# Side-chain swaps in a minibinder against an MmcQ/YjbR protein

The target was an MmcQ/YjbR family DNA-binding protein from the Rhizobium/Agrobacterium group.

Target sequence: MRTEDLEKWAMSLPGAVESAHFGKRDFRVGKRIFMSLPEAGRAVVKFTPDQQKLFLETEPGVCAAVPGGWGAKGWTSVYFADAEEDIIGHVMETAWRNVAPKGLLKPAHQAE

Starting binder: SEEQERLQARFDDIERELFYPRLYAQAGYKDMTREALRAGDLDRALALAEEGRRIVAEYDRMLEVLNAAEARANQ

The predicted pose of the binder on its target:
Amino acid sequence: MRTEDLEKWAMSLPGAVESAHFGKRDFRVGKRIFMSLPEAGRAVVKFTPDQQKLFLETEPGVCAAVPGGWGAKGWTSVYFADAEEDIIGHVMETAWRNVAPKGLLKPAHQAE
Amino acid sequence: SEEQERLQARFDDIERELFYPRLYAQAGYKDMTREALRAGDLDRALALAEEGRRIVAEYDRMLEVLNAAEARANQ
């Protein structure tokens, strides 16, 4: 998956905006980052520990825990260059959902 | 409780405030070290690599402090 395709997919998520921090690109919703790009071919997201376990078990060539205590918190590297688009789409949507404002997670007139 | 939820949200925000500077410092020092090596400046490359590791270790230690505070708050 090319960086341009990753970017297009990320920007398709409701409320997504591109920004930068320390000169590196990131994607935000509700003022929080759901995906960052610290270097070519590697994105970083935060999963819950259960979500991370699932992706590490099913996609070990794509997802890897950030070393040390950060990985235990759910911080996860995503190597998207040779990954299938549908896998990266699931990763991205999962990360986006974890930080998106509640209003974006539900249609109008549904309580949550 | 509402207080516990508010406190947990503050811990989560602090964690993010520690993580992103660490992530980008590590990437930046890696890039600068590579540039110094390409220029043949080995002394500078070694100094940059050491400084990068020092900064990352400082953030890793701050996470340990945060985790201890979080555990204490959840007693």
């Amino acid at each position: 998956m090319r960086t341009e395709d990753l970017e297009k997919w990320a920007m398709s998520l409701p409320g997504a905006v591109e920004s930068a921090h320390f000169g590196k690109r990131d994607f935000r919703v509700g003022k929080r980052i759901f995906m960052s790009l610290p270097e070519a071919g590697r994105a970083v997201v935060k999963f819950t520990p259960d979500q991370q376990k699932l992706f590490l078990e099913t996609e070990p060539g794509v997802c890897a825990a950030v070393p040390g205590g950060w990985g235990a918190k759910g911080w996860t590297s995503v190597y998207f260059a040779d990954a299938e688009e549908d896998i990266i789409g699931h990763v991205m949507e999962t990360a986006w959902r974890n930080v998106a404002p509640k209003g974006l997670l539900k249609p109008a007139h549904q309580a949550e | 409780s509402e207080e516990q939820e508010r406190l947990q949200a503050r811990f989560d925000d602090i964690e993010r405030e520690l993580f992103y500077p660490r992530l980008y410092a590590q990437a930046g020092y890696k890039d600068m070290t590579r540039e110094a090596l390409r220029a043949g400046d080995l002394d500078r490359a070694l100094a940059l690599a050491e400084e990068g590791r020092r900064i990352v270790a400082e953030y890793d230690r701050m996470l340990e402090v945060l985790n201890a505070a979080e555990a204490r708050a959840n007693q």

All structures and effects on binding described here were computed, not measured, and may be mistaken.

## Peripheral positions

The first step combined P21S in the binder's helix 1 with R72K in helix 2. Neither original residue had a steady contact with the target. The variant was predicted to bind more tightly and became the template, the design on which further swaps were made. The new residues also lacked steady contacts, so the interface did not explain the gain. Removing a proline may have regularized helix 1, but neither swap was tested alone.

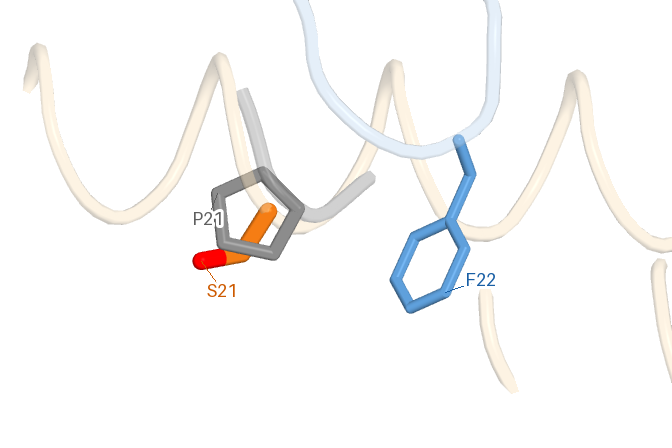
P21S near target F22, with the old side chain in gray, the new one in orange and target residues in blue. Each close-up shows one of several predicted models, with close polar atoms joined by dashes; only those that persist from model to model count as bonds in the text.

## Contacts around target I33, W75 and W70

Step 2 paired Y20D with D60H. Binder Y20, in helix 1, had packed against target I33 and W75 and hydrogen-bonded to the I33 backbone, while D60, in helix 2, had hydrogen-bonded to target W70. The pair was predicted to weaken binding greatly and was dropped. The binder could no longer be placed reliably. Putting a charge against a hydrophobic patch was a plausible cause, although D60H may have contributed.

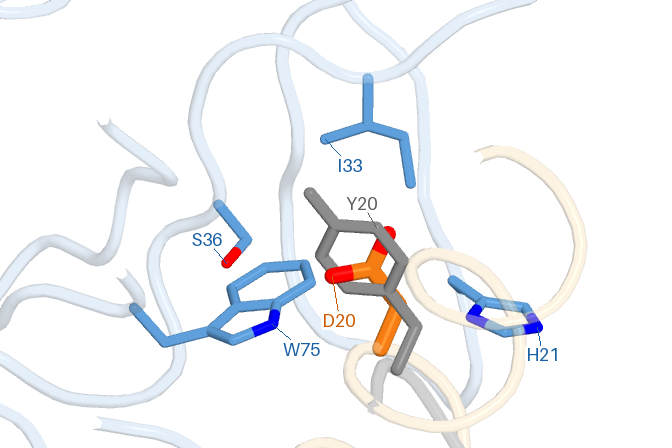
Y20D with target H21, I33, S36 and W75.

Step 3 made Y20L alone, replacing the ring that lay against target I33 and W75. This design was predicted to bind more weakly, and tyrosine stayed. Leucine still touched I33 but lost W75 and the hydrogen bond, suggesting that a hydrophobic side chain without tyrosine's reach and shape was not enough.

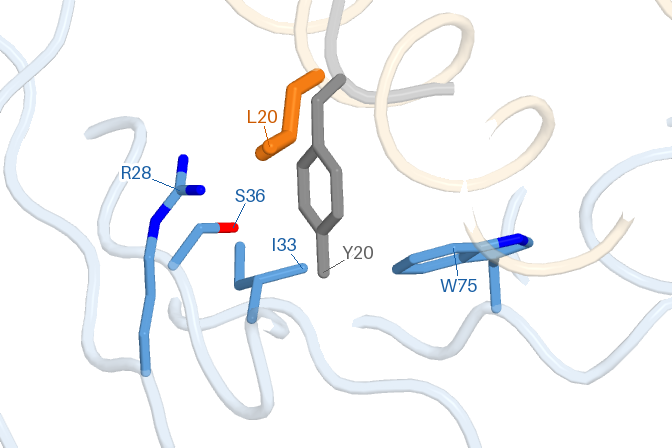
Y20L with target R28, I33, S36 and W75.

In step 4, Y20A at the same site accompanied R22H, at a helix 1 position that rested on target W70. Weaker binding was predicted, and neither swap was kept. Histidine maintained the W70 contact, whereas alanine only grazed target I33. Binder R16 gained a hydrogen bond to the I33 backbone and a contact with target K46, and binder E17 formed a salt bridge with target R28. These additions apparently could not make up for the missing ring.

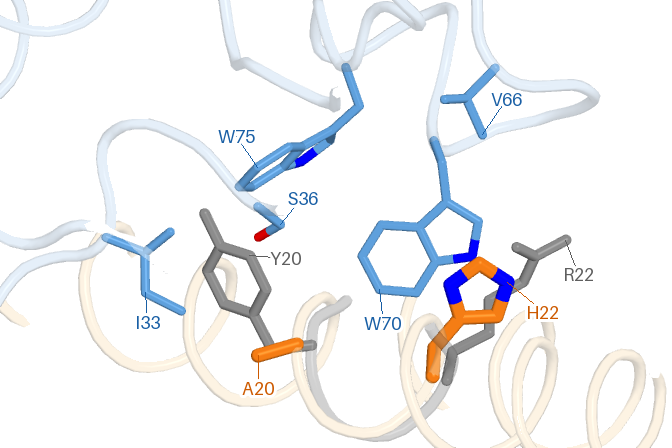
Y20A and R22H with target I33, S36, V66, W70 and W75.

Step 5 combined L23I and D60E. Binder L23, in helix 1, had leaned on target P38, and D60 had made its hydrogen bond to target W70. The swaps were predicted to weaken binding and were set aside. Isoleucine still met P38, while glutamate kept the W70 bond, touched target G68 and hydrogen-bonded to the backbone of target G69. These extra contacts did not account for the decline, which could have come from either swap.

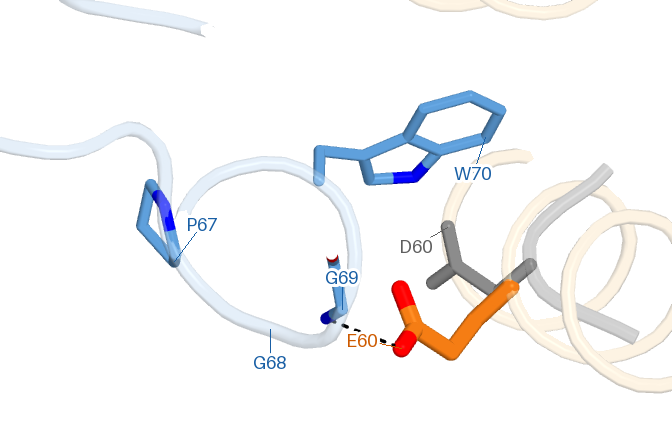
D60E with target P67, G68, G69 and W70.

Step 6 introduced R22K where the binder's arginine lay against target W70. Predicted binding was essentially unchanged, and the template stood. Lysine made the same contact, probably because both residues offer a long aliphatic stem and a positive tip suited to an indole ring. A new salt bridge from binder R34 to target E39 brought no evident benefit.

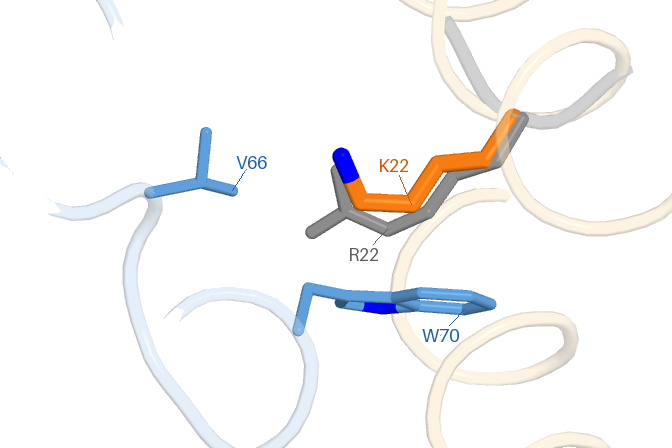
R22K with target V66 and W70.

Step 7 joined Y20M, at the contact with target I33 and W75, to L63W. Binder L63, in helix 2, had nestled against target G69 and W70. The variant was predicted to bind far more weakly and was discarded. No dependable bound arrangement emerged. Methionine lacks tyrosine's ring and hydroxyl, and tryptophan may have crowded the leucine's site, but the two effects could not be separated.

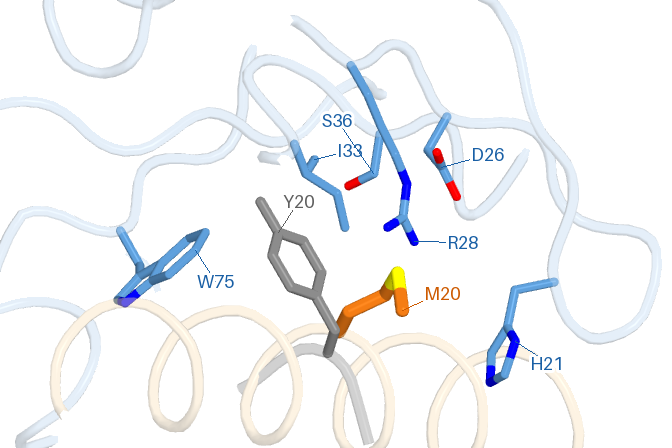
Y20M with target H21, D26, R28, I33, S36 and W75.

Step 8 made E15M and L63T. Binder E15, in helix 1, had formed salt bridges with target K46 and K73, packed against K73 and hydrogen-bonded to target W75; L63 had covered target G69 and W70. A large weakening of binding was predicted, so both original residues remained. Each replacement touched only W70. The bond from binder D60 to W70 also disappeared, as did the salt bridge from binder E70 to K73. Losing the charged network was a likely cost, although the smaller threonine may have added to it.

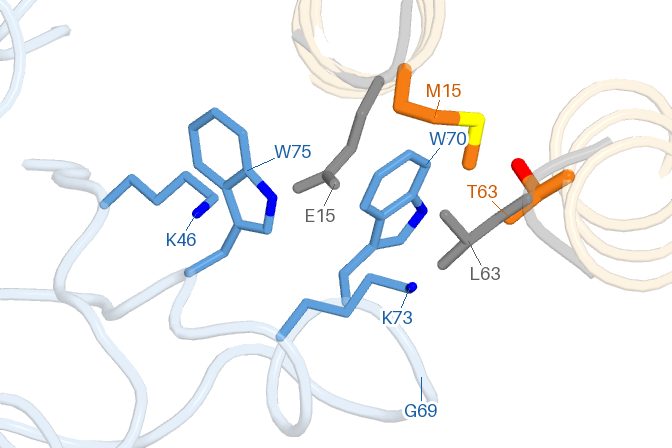
E15M and L63T with target K46, G69, W70, K73 and W75.

Step 9 tested D60S alone, exchanging the aspartate that hydrogen-bonded to target W70. The swap was predicted to weaken binding sharply and was not retained. Serine made no steady contact, and helix 1 appeared to shift. Binder L18 lost target W70 and F19 lost target V44, while binder E15, R16 and Y20 picked up target W70, V99 and S36, respectively. This rearrangement may have mattered more than the missing bond itself.

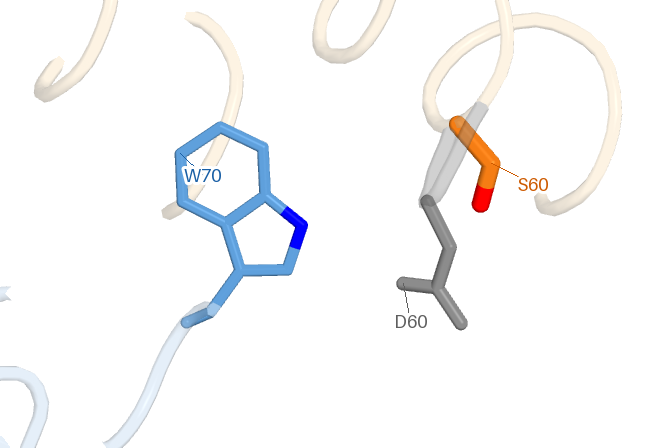
D60S with target W70.

Step 10 combined D60G, at that same W70 contact, with E50R, at a helix 2 position with no steady partner on the target. The design was predicted to bind more tightly and became the template. Arginine made no lasting contact either, and glycine merely brushed W70. The hydrogen bond was thus dispensable in this combination. Glycine may have left room for the target's ring, or E50R may have helped through overall charge, but the contacts settled neither possibility.

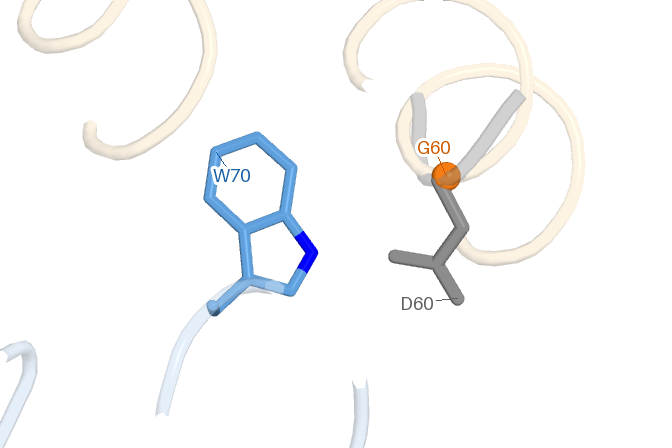
D60G with target W70.

## The edge near target R42 and P38

Step 11 made Q26E in helix 1, where the binder's glutamine had no steady target contact. The swap was predicted to strengthen binding and entered the template. Glutamate only just reached target R42. Attraction between the opposite charges was a reasonable explanation, even without a defined salt bridge.

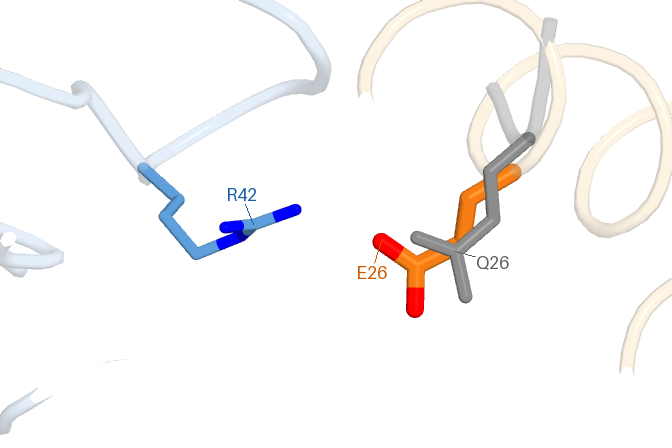
Q26E with target R42.

Step 12 returned to L23I, now alone. In this template, binder L23 packed against both target P38 and V44. The variant was predicted to bind more weakly, so leucine was kept. Isoleucine lost V44 and only skimmed target S36 and P38. Branching closer to the backbone probably made it a poorer fit, which could also explain the decline in step 5.

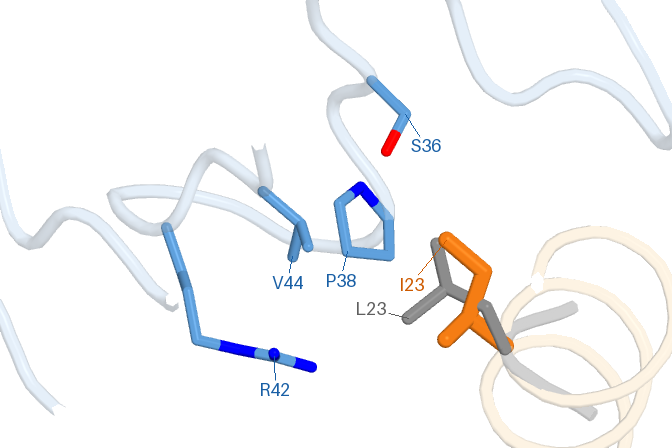
L23I with target S36, P38, R42 and V44.

## Charged flanks and the aromatic center

Step 13 paired E26L with E70K. Binder E26 had sat at the fringe of target R42, and binder E70, in helix 2, had formed a salt bridge with target K73. Much weaker binding was predicted, and the pair was rejected. The binder's position on the target became uncertain. Both swaps removed an acid near a basic residue, and E70K probably added repulsion, though their separate shares were unknown.

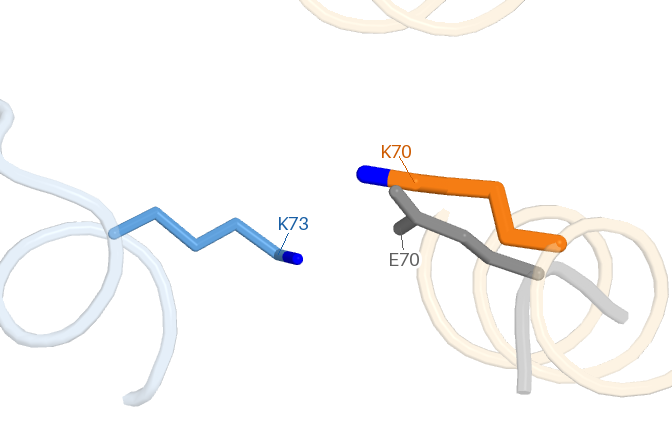
E70K with target K73.

Step 14 repeated R22K on the current template, where arginine still rested on target W70. The swap was predicted to leave binding about the same and was not adopted. Lysine again preserved the contact, supporting the idea that either long basic residue served here. Binder L63 lost a contact with target K73 at no apparent cost.

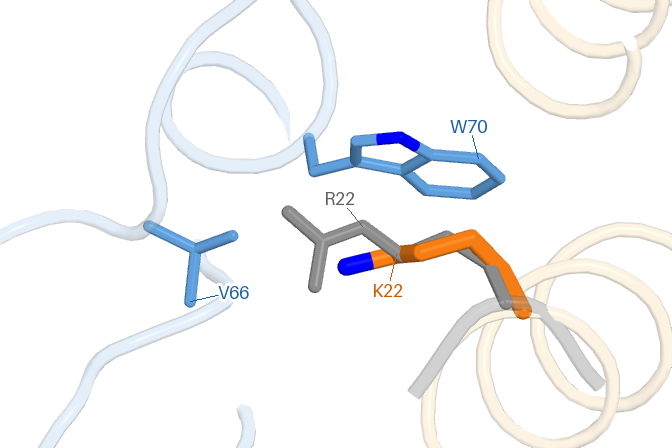
R22K with target V66 and W70.

Step 15 combined R16T and G60D. Binder R16, in helix 1, had packed on target W75 close to the like charge of target R32, while G60 had lightly touched target W70. Little change in binding was predicted, and the template was retained. Threonine kept the W75 contact without the positive charge, and aspartate restored the W70 hydrogen bond. However, binder E15 lost its salt bridge with target K73, L63 lost its K73 contact, and Y20 lost its bond to the target I33 backbone. Gains and losses may have canceled.

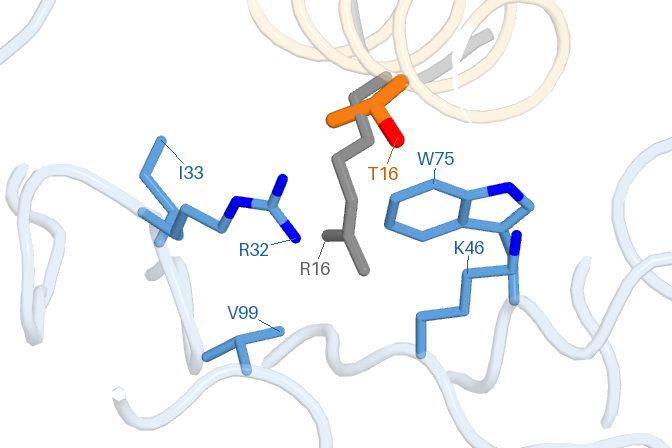
R16T with target R32, I33, K46, W75 and V99.

Step 16 made E26G, removing the binder's carboxylate beside target R42. This was predicted to weaken binding, and glutamate stayed. Glycine had no steady contact, and binder A27 slipped off target P38. Binder K30 no longer lay near the like charge of R42, but any relief was insufficient. Lost attraction and a more flexible helix were both plausible causes.

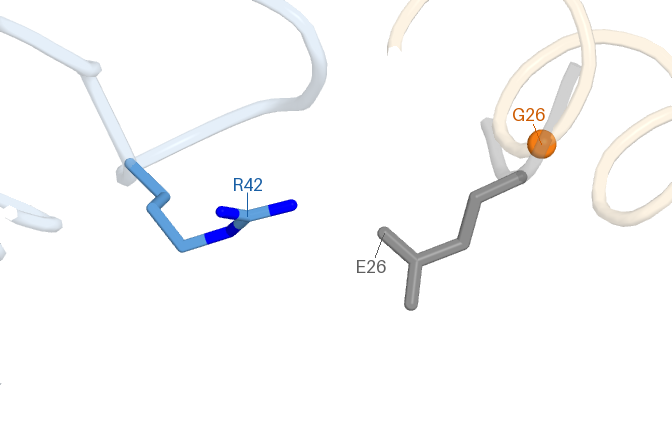
E26G with target R42.

Step 17 combined E15Y and Y20V. Binder E15 had linked target K46, K73 and W75, and Y20 had spanned target I33 and W75. The design was predicted to bind much more weakly and was not carried forward. The new tyrosine only packed against K73, and valine held only I33. A new hydrogen bond from binder Y24 to target D26 apparently could not offset losing the salt bridges and both links to W75.

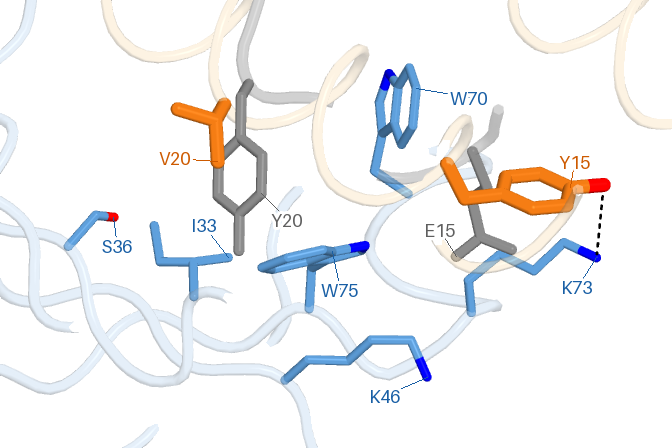
E15Y and Y20V with target I33, S36, K46, W70, K73 and W75.

## The complete interface

The best design was the template established in step 11, carrying P21S, Q26E, E50R, D60G and R72K. It was predicted to bind far more tightly than the starting binder, with a confidently modelled interface.

Final binder: SEEQERLQARFDDIERELFYSRLYAEAGYKDMTREALRAGDLDRALALAREGRRIVAEYGRMLEVLNAAEAKANQ

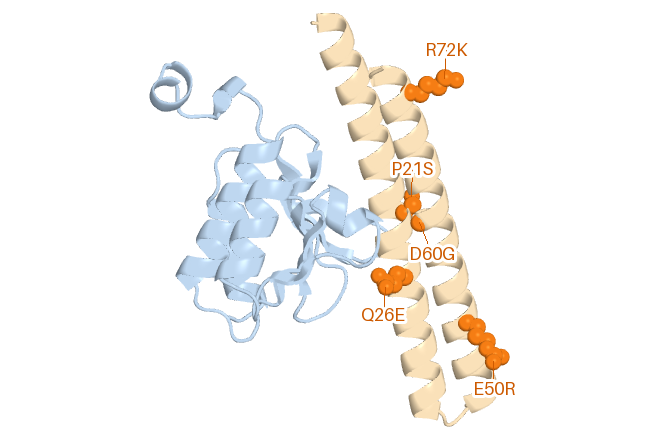
The final complex, with the target in pale blue, the binder in pale orange and side chains that differ from the start as orange spheres.

The predictions favored a hydrophobic center on helix 1, with tyrosine at binder position 20 against target I33 and W75 and leucine at 23 against target P38 and V44. Arginine or lysine at 22 suited target W70. Binder L18, F19 and Y24 added packing, and D13, K30 and D31 added salt bridges, but none was varied.

Around this center, the predictions favored acids facing the target's basic residues: binder E26 near R42, E15 at K46 and K73, and E70 at K73. The evidence for E15 and E70 came only from paired swaps, as did that for keeping binder L63 against target G69 and W70. Binder position 60 accommodated aspartate or glycine in the combinations tried. The changes to avoid, on these predictions, were serine at 60, isoleucine at 23, nonaromatic residues at 20 and removal of the flanking acids.